Designing a minibinder against a bacterial DUF2203 protein

The target is a bacterial protein of the DUF2203 family, possibly a single domain of it. The site is mostly helical, a stretch of hydrophobic side chains bordered by polar and acidic ones.

Target sequence: MARGACMSDERTMETTPTRRRLFSLDEANALVPRVGRLVTRLQRTAAQLAQVQANLQNPGASPVADPDGSEANLHGKRLFHLMNDADHFIEIIQAAFDELQALGCELKDVPMGLVDFRSLRDGQEIYLCWKAGETRITHWHTLESGFAGRQAL

The starting binder has 69 residues and four helices: RRRRRRRRRELNKEVLKLLREQAGDENKEYLSLFEEALEKGDDRKAFALAVLIFPILNGNDSFLFFILA

This is the structural model for those sequences.
Amino acid sequence: MARGACMSDERTMETTPTRRRLFSLDEANALVPRVGRLVTRLQRTAAQLAQVQANLQNPGASPVADPDGSEANLHGKRLFHLMNDADHFIEIIQAAFDELQALGCELKDVPMGLVDFRSLRDGQEIYLCWKAGETRITHWHTLESGFAGRQAL
Amino acid sequence: RRRRRRRRRELNKEVLKLLREQAGDENKEYLSLFEEALEKGDDRKAFALAVLIFPILNGNDSFLFFILA
Repeated sequence: MARGACMSDERTMETTPTRRRLFSLDEANALVPRVGRLVTRLQRTAAQLAQVQANLQNPGASPVADPDGSEANLHGKRLFHLMNDADHFIEIIQAAFDELQALGCELKDVPMGLVDFRSLRDGQEIYLCWKAGETRITHWHTLESGFAGRQAL
Repeated sequence: RRRRRRRRRELNKEVLKLLREQAGDENKEYLSLFEEALEKGDDRKAFALAVLIFPILNGNDSFLFFILA
């Protein structure tokens, strides 16, 4: 069973399609608006899920408790709501991730919003490198160097 | 798709094992709820709870790895 590896290390899980798509710069840039919306949704929903987890650890922080109802059922109702919220957010995250994978690009980091597009540069496979907030792709890096080694096109 | 569901069930089994091994007052409600979801065959709810409590059980804050697998 896999145990948590941190996504912040830019490691993608075993997620590449059977046949890797290669992008021209123009092809990848055409997808940037859509990829940006998907990454924003992932980041926002991951933050919502983190808040559900925080609420689970701090049950007294929720002022919604109703003393007029049965106090014996209060914790159980709250836990069910948190579980249902988490299930919903997990579904949204997984659907957005699946859509990114179907496009053929590679999500490398959720907090920074890093997405790589496999391409060719002088006959070598490289990654066109996009970061959340950029309106177009302006950098690339080798397959080995990652975001830290990205260079201007 | 079926590999993701299979991996979810494997995570659920690991979390159940950890909850039973780390018997404590704060874990009793999690264990009861988790066992109820599993007994009813509600794998989605069980996985949702597992994702929420796994970081607590392991002291690791990164749950996205399990969701994006």

Every verdict on binding here is computed from predicted structures, and nothing is measured.

At the start, the binder's third helix lies across target M83, A86 and I90, and its fourth reaches target I93 and F97. Its second helix touches target L79, while its first offers arginines to target Q94 and D98. Each round applies a few swaps to the best design so far, and they carry forward only if the result ranks better.

Round 1 tries L33->I, L49->Q and I56->L, and the design ranks far worse. Binder L33 and L49 originally share target M83, while binder I56 rests against target Q57. The variant cannot be placed reliably on the target. A polar glutamine may be a poor partner for methionine, but any of the three swaps could be responsible.

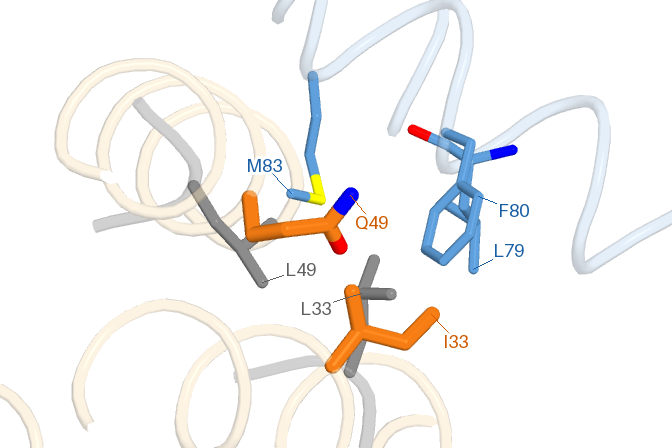
Binder swaps L49->Q and L33->I are overlaid on the earlier pose, with old side chains gray, new ones orange, and target L79, F80 and M83 blue. Dashes in these pictures mark polar contacts in a single prediction; the discussion ignores those that don't recur across predictions.

Round 2, with Y30->V, A48->Y and N60->S, also ranks far worse. Before the swaps, binder Y30 covers target L56 and L79, A48 sits against target A86 and D87, and loop residue N60 has no lasting partner. No convincing complex emerges afterward. Tyrosine may be too large for the alanine's space, and valine too short to replace the ring at 30.

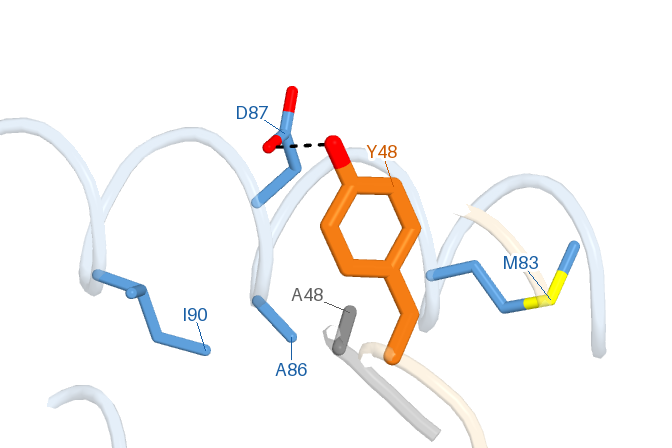
Binder A48->Y is shown with target M83, A86, D87 and I90.

Round 3 combines L52->F, F65->Y and F66->G and ranks far worse. The phenylalanine at binder position 52 keeps the leucine's contacts with target V52, Q53 and A86 and adds target L49 and L56. However, the binder shifts, and its R8, Y30 and K45 lose contacts. Neither 65 nor 66 steadily touches the target, before or after. The larger ring may displace the binder, or glycine may loosen its fourth helix.

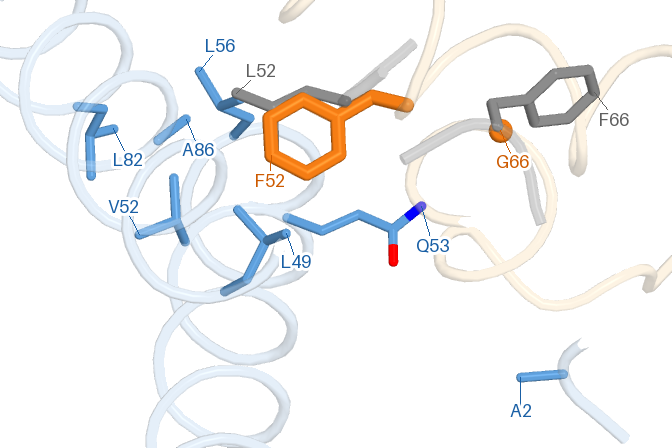
Binder L52->F and F66->G appear with target residues including L49, V52, Q53, L56 and A86.

In round 4, R8->H, E10->D and I53->E give a design that ranks far worse. Binder R8 starts with a hydrogen bond to target Q94, I53 only grazes target L56, and E10 has no regular contact. The new pose is uncertain. Histidine's shorter reach or a charge at the formerly hydrophobic position 53 could contribute.

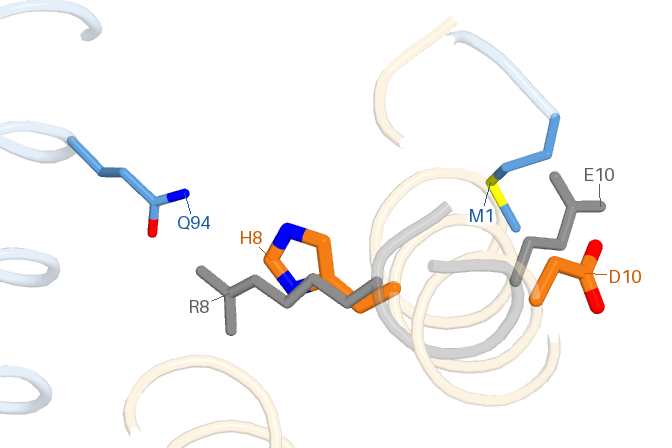
Binder R8->H and E10->D are overlaid on the earlier pose beside target M1 and Q94.

Round 5 makes R4->N and I67->T, and the pair ranks far worse. Binder R4 normally forms a salt bridge with target D98, and I67 nestles among target I90, I93 and Q94. Asparagine has no charge, and threonine brings a hydroxyl to a largely greasy patch. Either might explain why the variant finds no dependable pose.

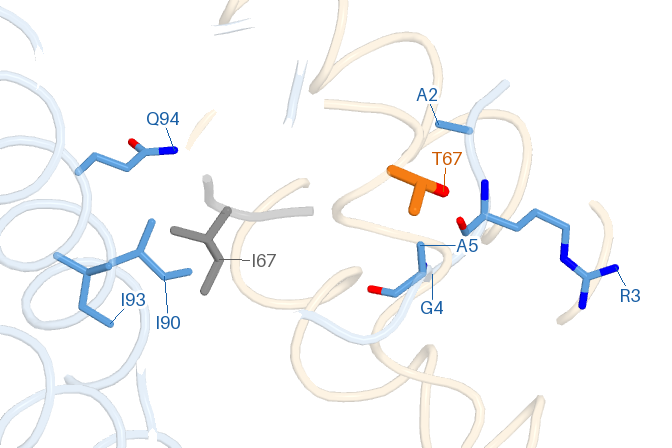
Binder I67->T is overlaid on the earlier pose near target I90, I93 and Q94.

With A48->M and I56->W, round 6 ranks far worse. Both swaps enlarge third-helix side chains, one facing target A86 and D87 and the other target Q57, and the binder's placement becomes unclear. Together with round 2, this suggests little room at position 48, although neither round changes it alone.

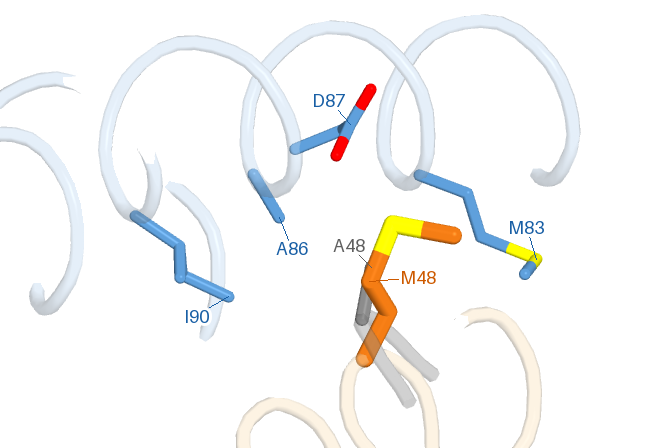
Binder A48->M is shown with target M83, A86, D87 and I90.

Round 7 introduces N58->T and F63->I, and the design ranks better. Binder F63 touches target L49 and A50, whereas the smaller isoleucine retains only the leucine contact. Position 58 has no steady partner in either form, and the hydrogen bond from binder R8 to target Q94 disappears. These contacts do not explain the gain. Both swaps carry forward into the new best design so far.

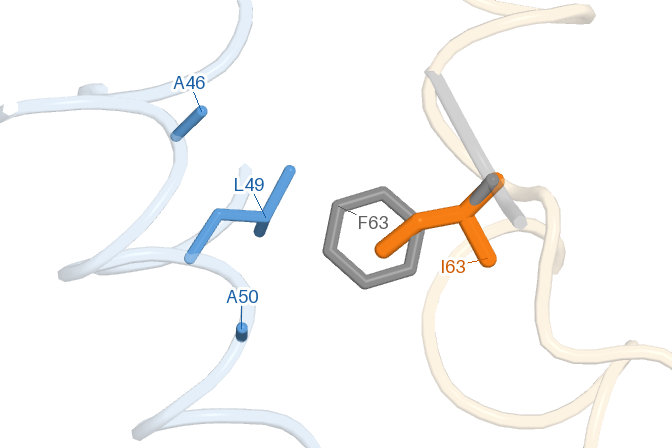
Binder F63->I is shown with target A46, L49 and A50.

Round 8 tests K45->L, F66->D and A69->L, and the result ranks far worse. The binder adopts a different pose, with position 45 moving from target M83 to target L49, Q53 and I90. Binder positions 66 and 69 make no lasting contact before or after, so this round alone cannot say what drives the move.

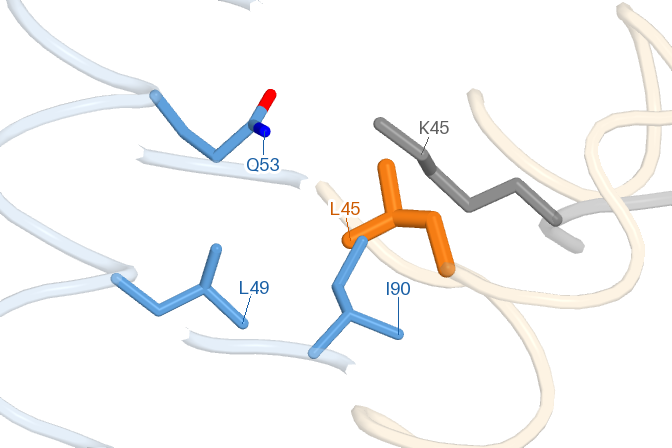
Binder K45->L appears near target L49, Q53 and I90, with the old binder overlaid on the new pose.

Round 9 takes R3->E, K45->L and A69->L and ranks about the same. Binder L45 keeps the lysine's contact with target M83 and adds F80 and N84, a plausible setting for leucine. Binder L69 brushes target F97 and Q101, position 3 stays uninvolved, and P55 loses its contact with target Q53. The gains and loss may cancel, and nothing is kept.

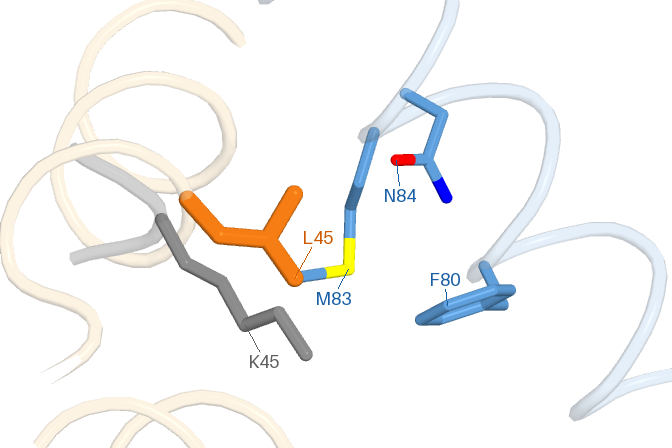
Binder K45->L is shown with target F80, M83 and N84.

Round 10 uses just K45->L and A69->L, and again ranks about level. Binder L45 meets target F80, M83 and N84, while L69 finds no steady partner. Target Q53 trades binder P55 for I63, and binder R44 no longer lies against target D87. This variant is also set aside, but it differs from round 8 only at position 66, which pins that large drop on F66->D. Since F66 has no steady target contact, it may support the binder's own fold.

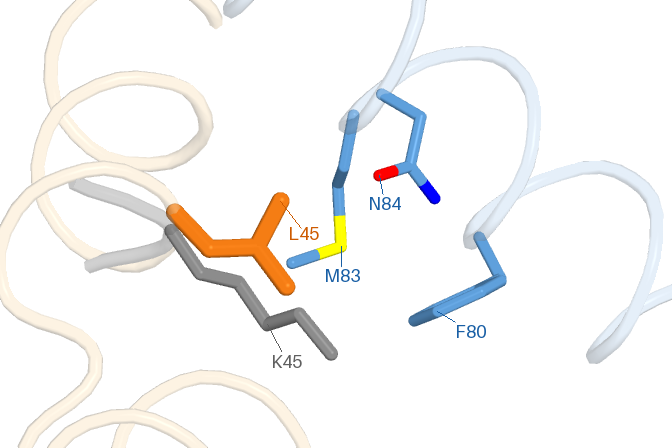
Target F80, M83 and N84 are drawn around binder K45->L.

In round 11, the combination of K45->L, D61->Y and S62->D ranks better. Binder D61 has no regular partner, but the tyrosine reaches from the loop to lie against target Q53 and Q57 and hydrogen bonds to Q57. Its flat ring and hydroxyl suit these glutamines. Binder L45 touches target M83 and N84, D62 skims target A2, and L68 gains target I93, though R44 again loses its packing against target D87. Y61 is the likeliest source of the gain, but it is not tested alone. All three swaps join the best design so far.

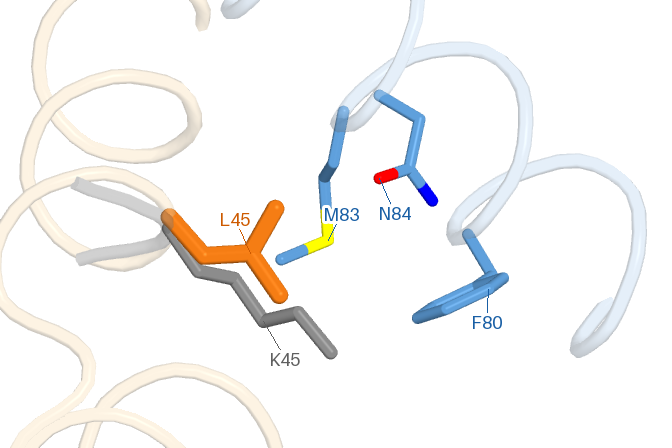
Binder K45->L is seen beside target F80, M83 and N84.

Round 12 applies R4->V and D62->V and ranks worse. Valine at 4 gives up the salt bridge to target D98 and hardly reaches target Q94. Valine at 62 loses the faint touch on target A2, and neighboring binder Y61 stops lying against target Q53 and Q57. The lost charge pair and a disturbed loop are both reasonable explanations.

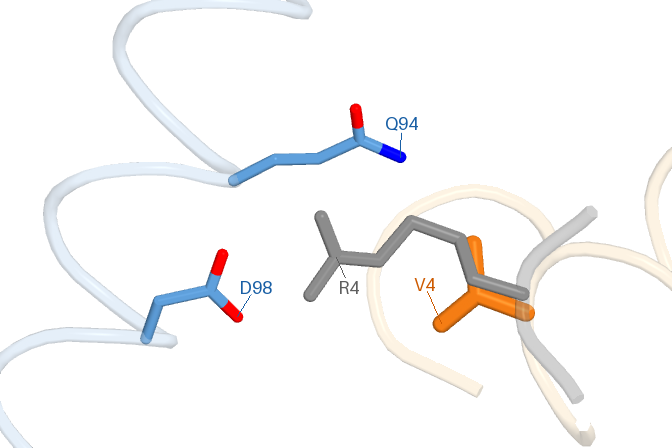
Binder R4->V is shown with target Q94 and D98.

Round 13 brings L45->Q, L52->K and I56->L, which together rank far worse. In the best design so far, binder L52 fits among target V52, Q53 and A86, with L45 on target M83 and N84 and I56 on target Q57. The variant has no trustworthy pose. Burying lysine's charge at 52 is probably costly, though the other swaps may share the blame.

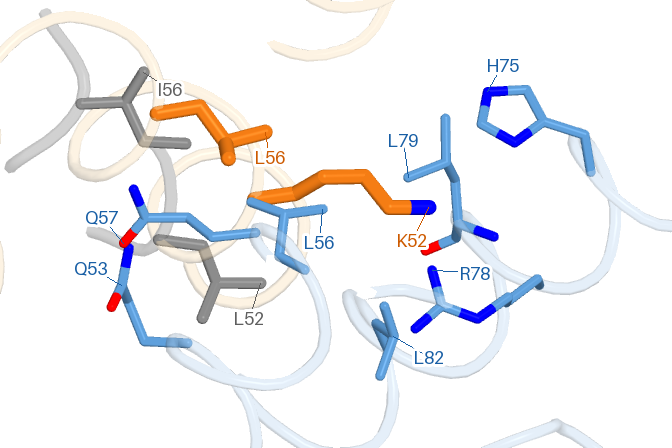
Binder L52->K and I56->L are overlaid on the earlier pose near target Q53, L56, Q57 and L79.

After L33->Q, V51->N and P55->Y in round 14, the design ranks far worse. The original residues touch target L79, I90 and Q53, respectively, and no clear arrangement replaces theirs. Polar amides probably cover leucine and isoleucine poorly, and tyrosine may crowd the proline's space.

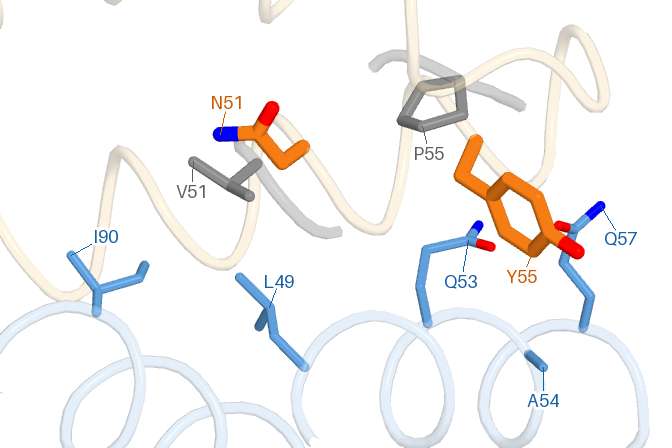
Binder P55->Y and V51->N are overlaid on the earlier pose near target Q53, Q57 and I90.

Round 15 pairs D62->V with L68->I and ranks far worse. Binder L68 lies against target I93 and F97, whereas D62 only skims target A2. The variant cannot be positioned with confidence. Isoleucine matches leucine in size but branches closer to the backbone, so shape may matter here, although the loop swap clouds the comparison.

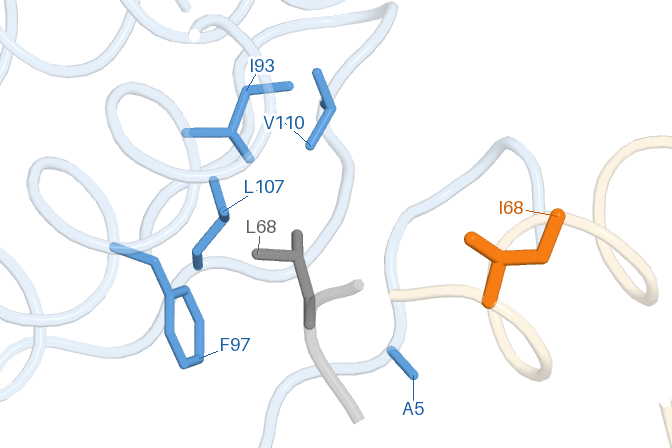
Binder L68->I is overlaid on the earlier pose near target I93, F97, L107 and V110.

Round 16, with L64->A and L68->I, likewise ranks far worse. Binder L64 reaches target A46, I93 and V110, next to where L68 sits, and alanine would probably leave a gap. Again the pose is unresolved. Two large drops now involve L68->I, which casts suspicion on it without isolating it.

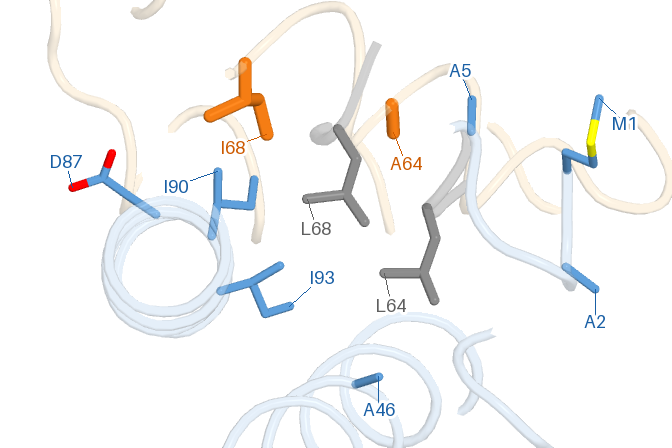
Binder L68->I and L64->A are overlaid on the earlier pose near target A46, I90 and I93.

Round 17 tries I53->M, I67->L and A69->L, and the variant ranks far worse. Binder M53 settles more fully against target L56, and the light touch at 69 moves from target M7 to C6. Binder L67 keeps target I90, I93 and the backbone hydrogen bond to Q94, but no longer nestles against Q94. Despite gains elsewhere, binder L68 loses target I93 and L52 loses its backbone hydrogen bond to target Q53. A poorer fourth-helix fit is possible, but the contacts do not clearly explain so large a drop.

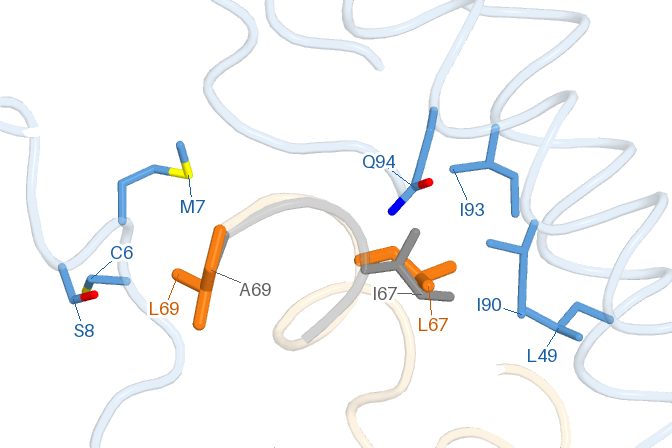
Binder I67->L and A69->L appear with target residues including C6, M7, I90, I93 and Q94.

The best design overall comes from round 11 and carries K45->L, N58->T, D61->Y, S62->D and F63->I. It ranks better than the start, and its interface is predicted with confidence.

Final sequence: RRRRRRRRRELNKEVLKLLREQAGDENKEYLSLFEEALEKGDDRLAFALAVLIFPILTGNYDILFFILA

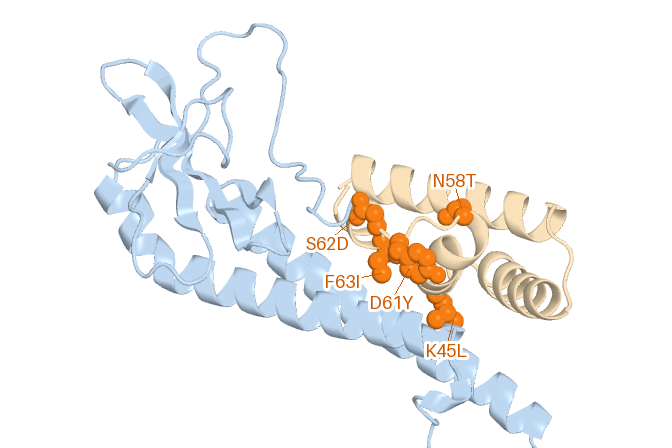
The final complex shows the target in pale blue and the binder in pale orange, with side chains that differ from the start as orange spheres.

For this target, the predictions favor a closely fitted hydrophobic core. On the binder's third helix, F47 and V51 cover target I90, L45 and L49 cover target M83, a small A48 faces target A86, and L52 fits beside target V52. On the fourth, binder I63 meets target L49, while L64, I67 and L68 surround target I93. Binder Y30 and L33 extend the cover to target L79. At the rim, the favored design pairs binder R4 with target D98, R44 with target D87 and E91, and a tyrosine at 61 with target Q53 and Q57.

The predictions disfavor aspartate in place of binder F66, even though that position has no steady target contact. More tentatively, because the swaps come in groups, they argue against bulk at 48, a ring or charge at 52, polar residues in the core, losing the arginine at 4, and trimming or reshaping the side chains at 64, 67 and 68.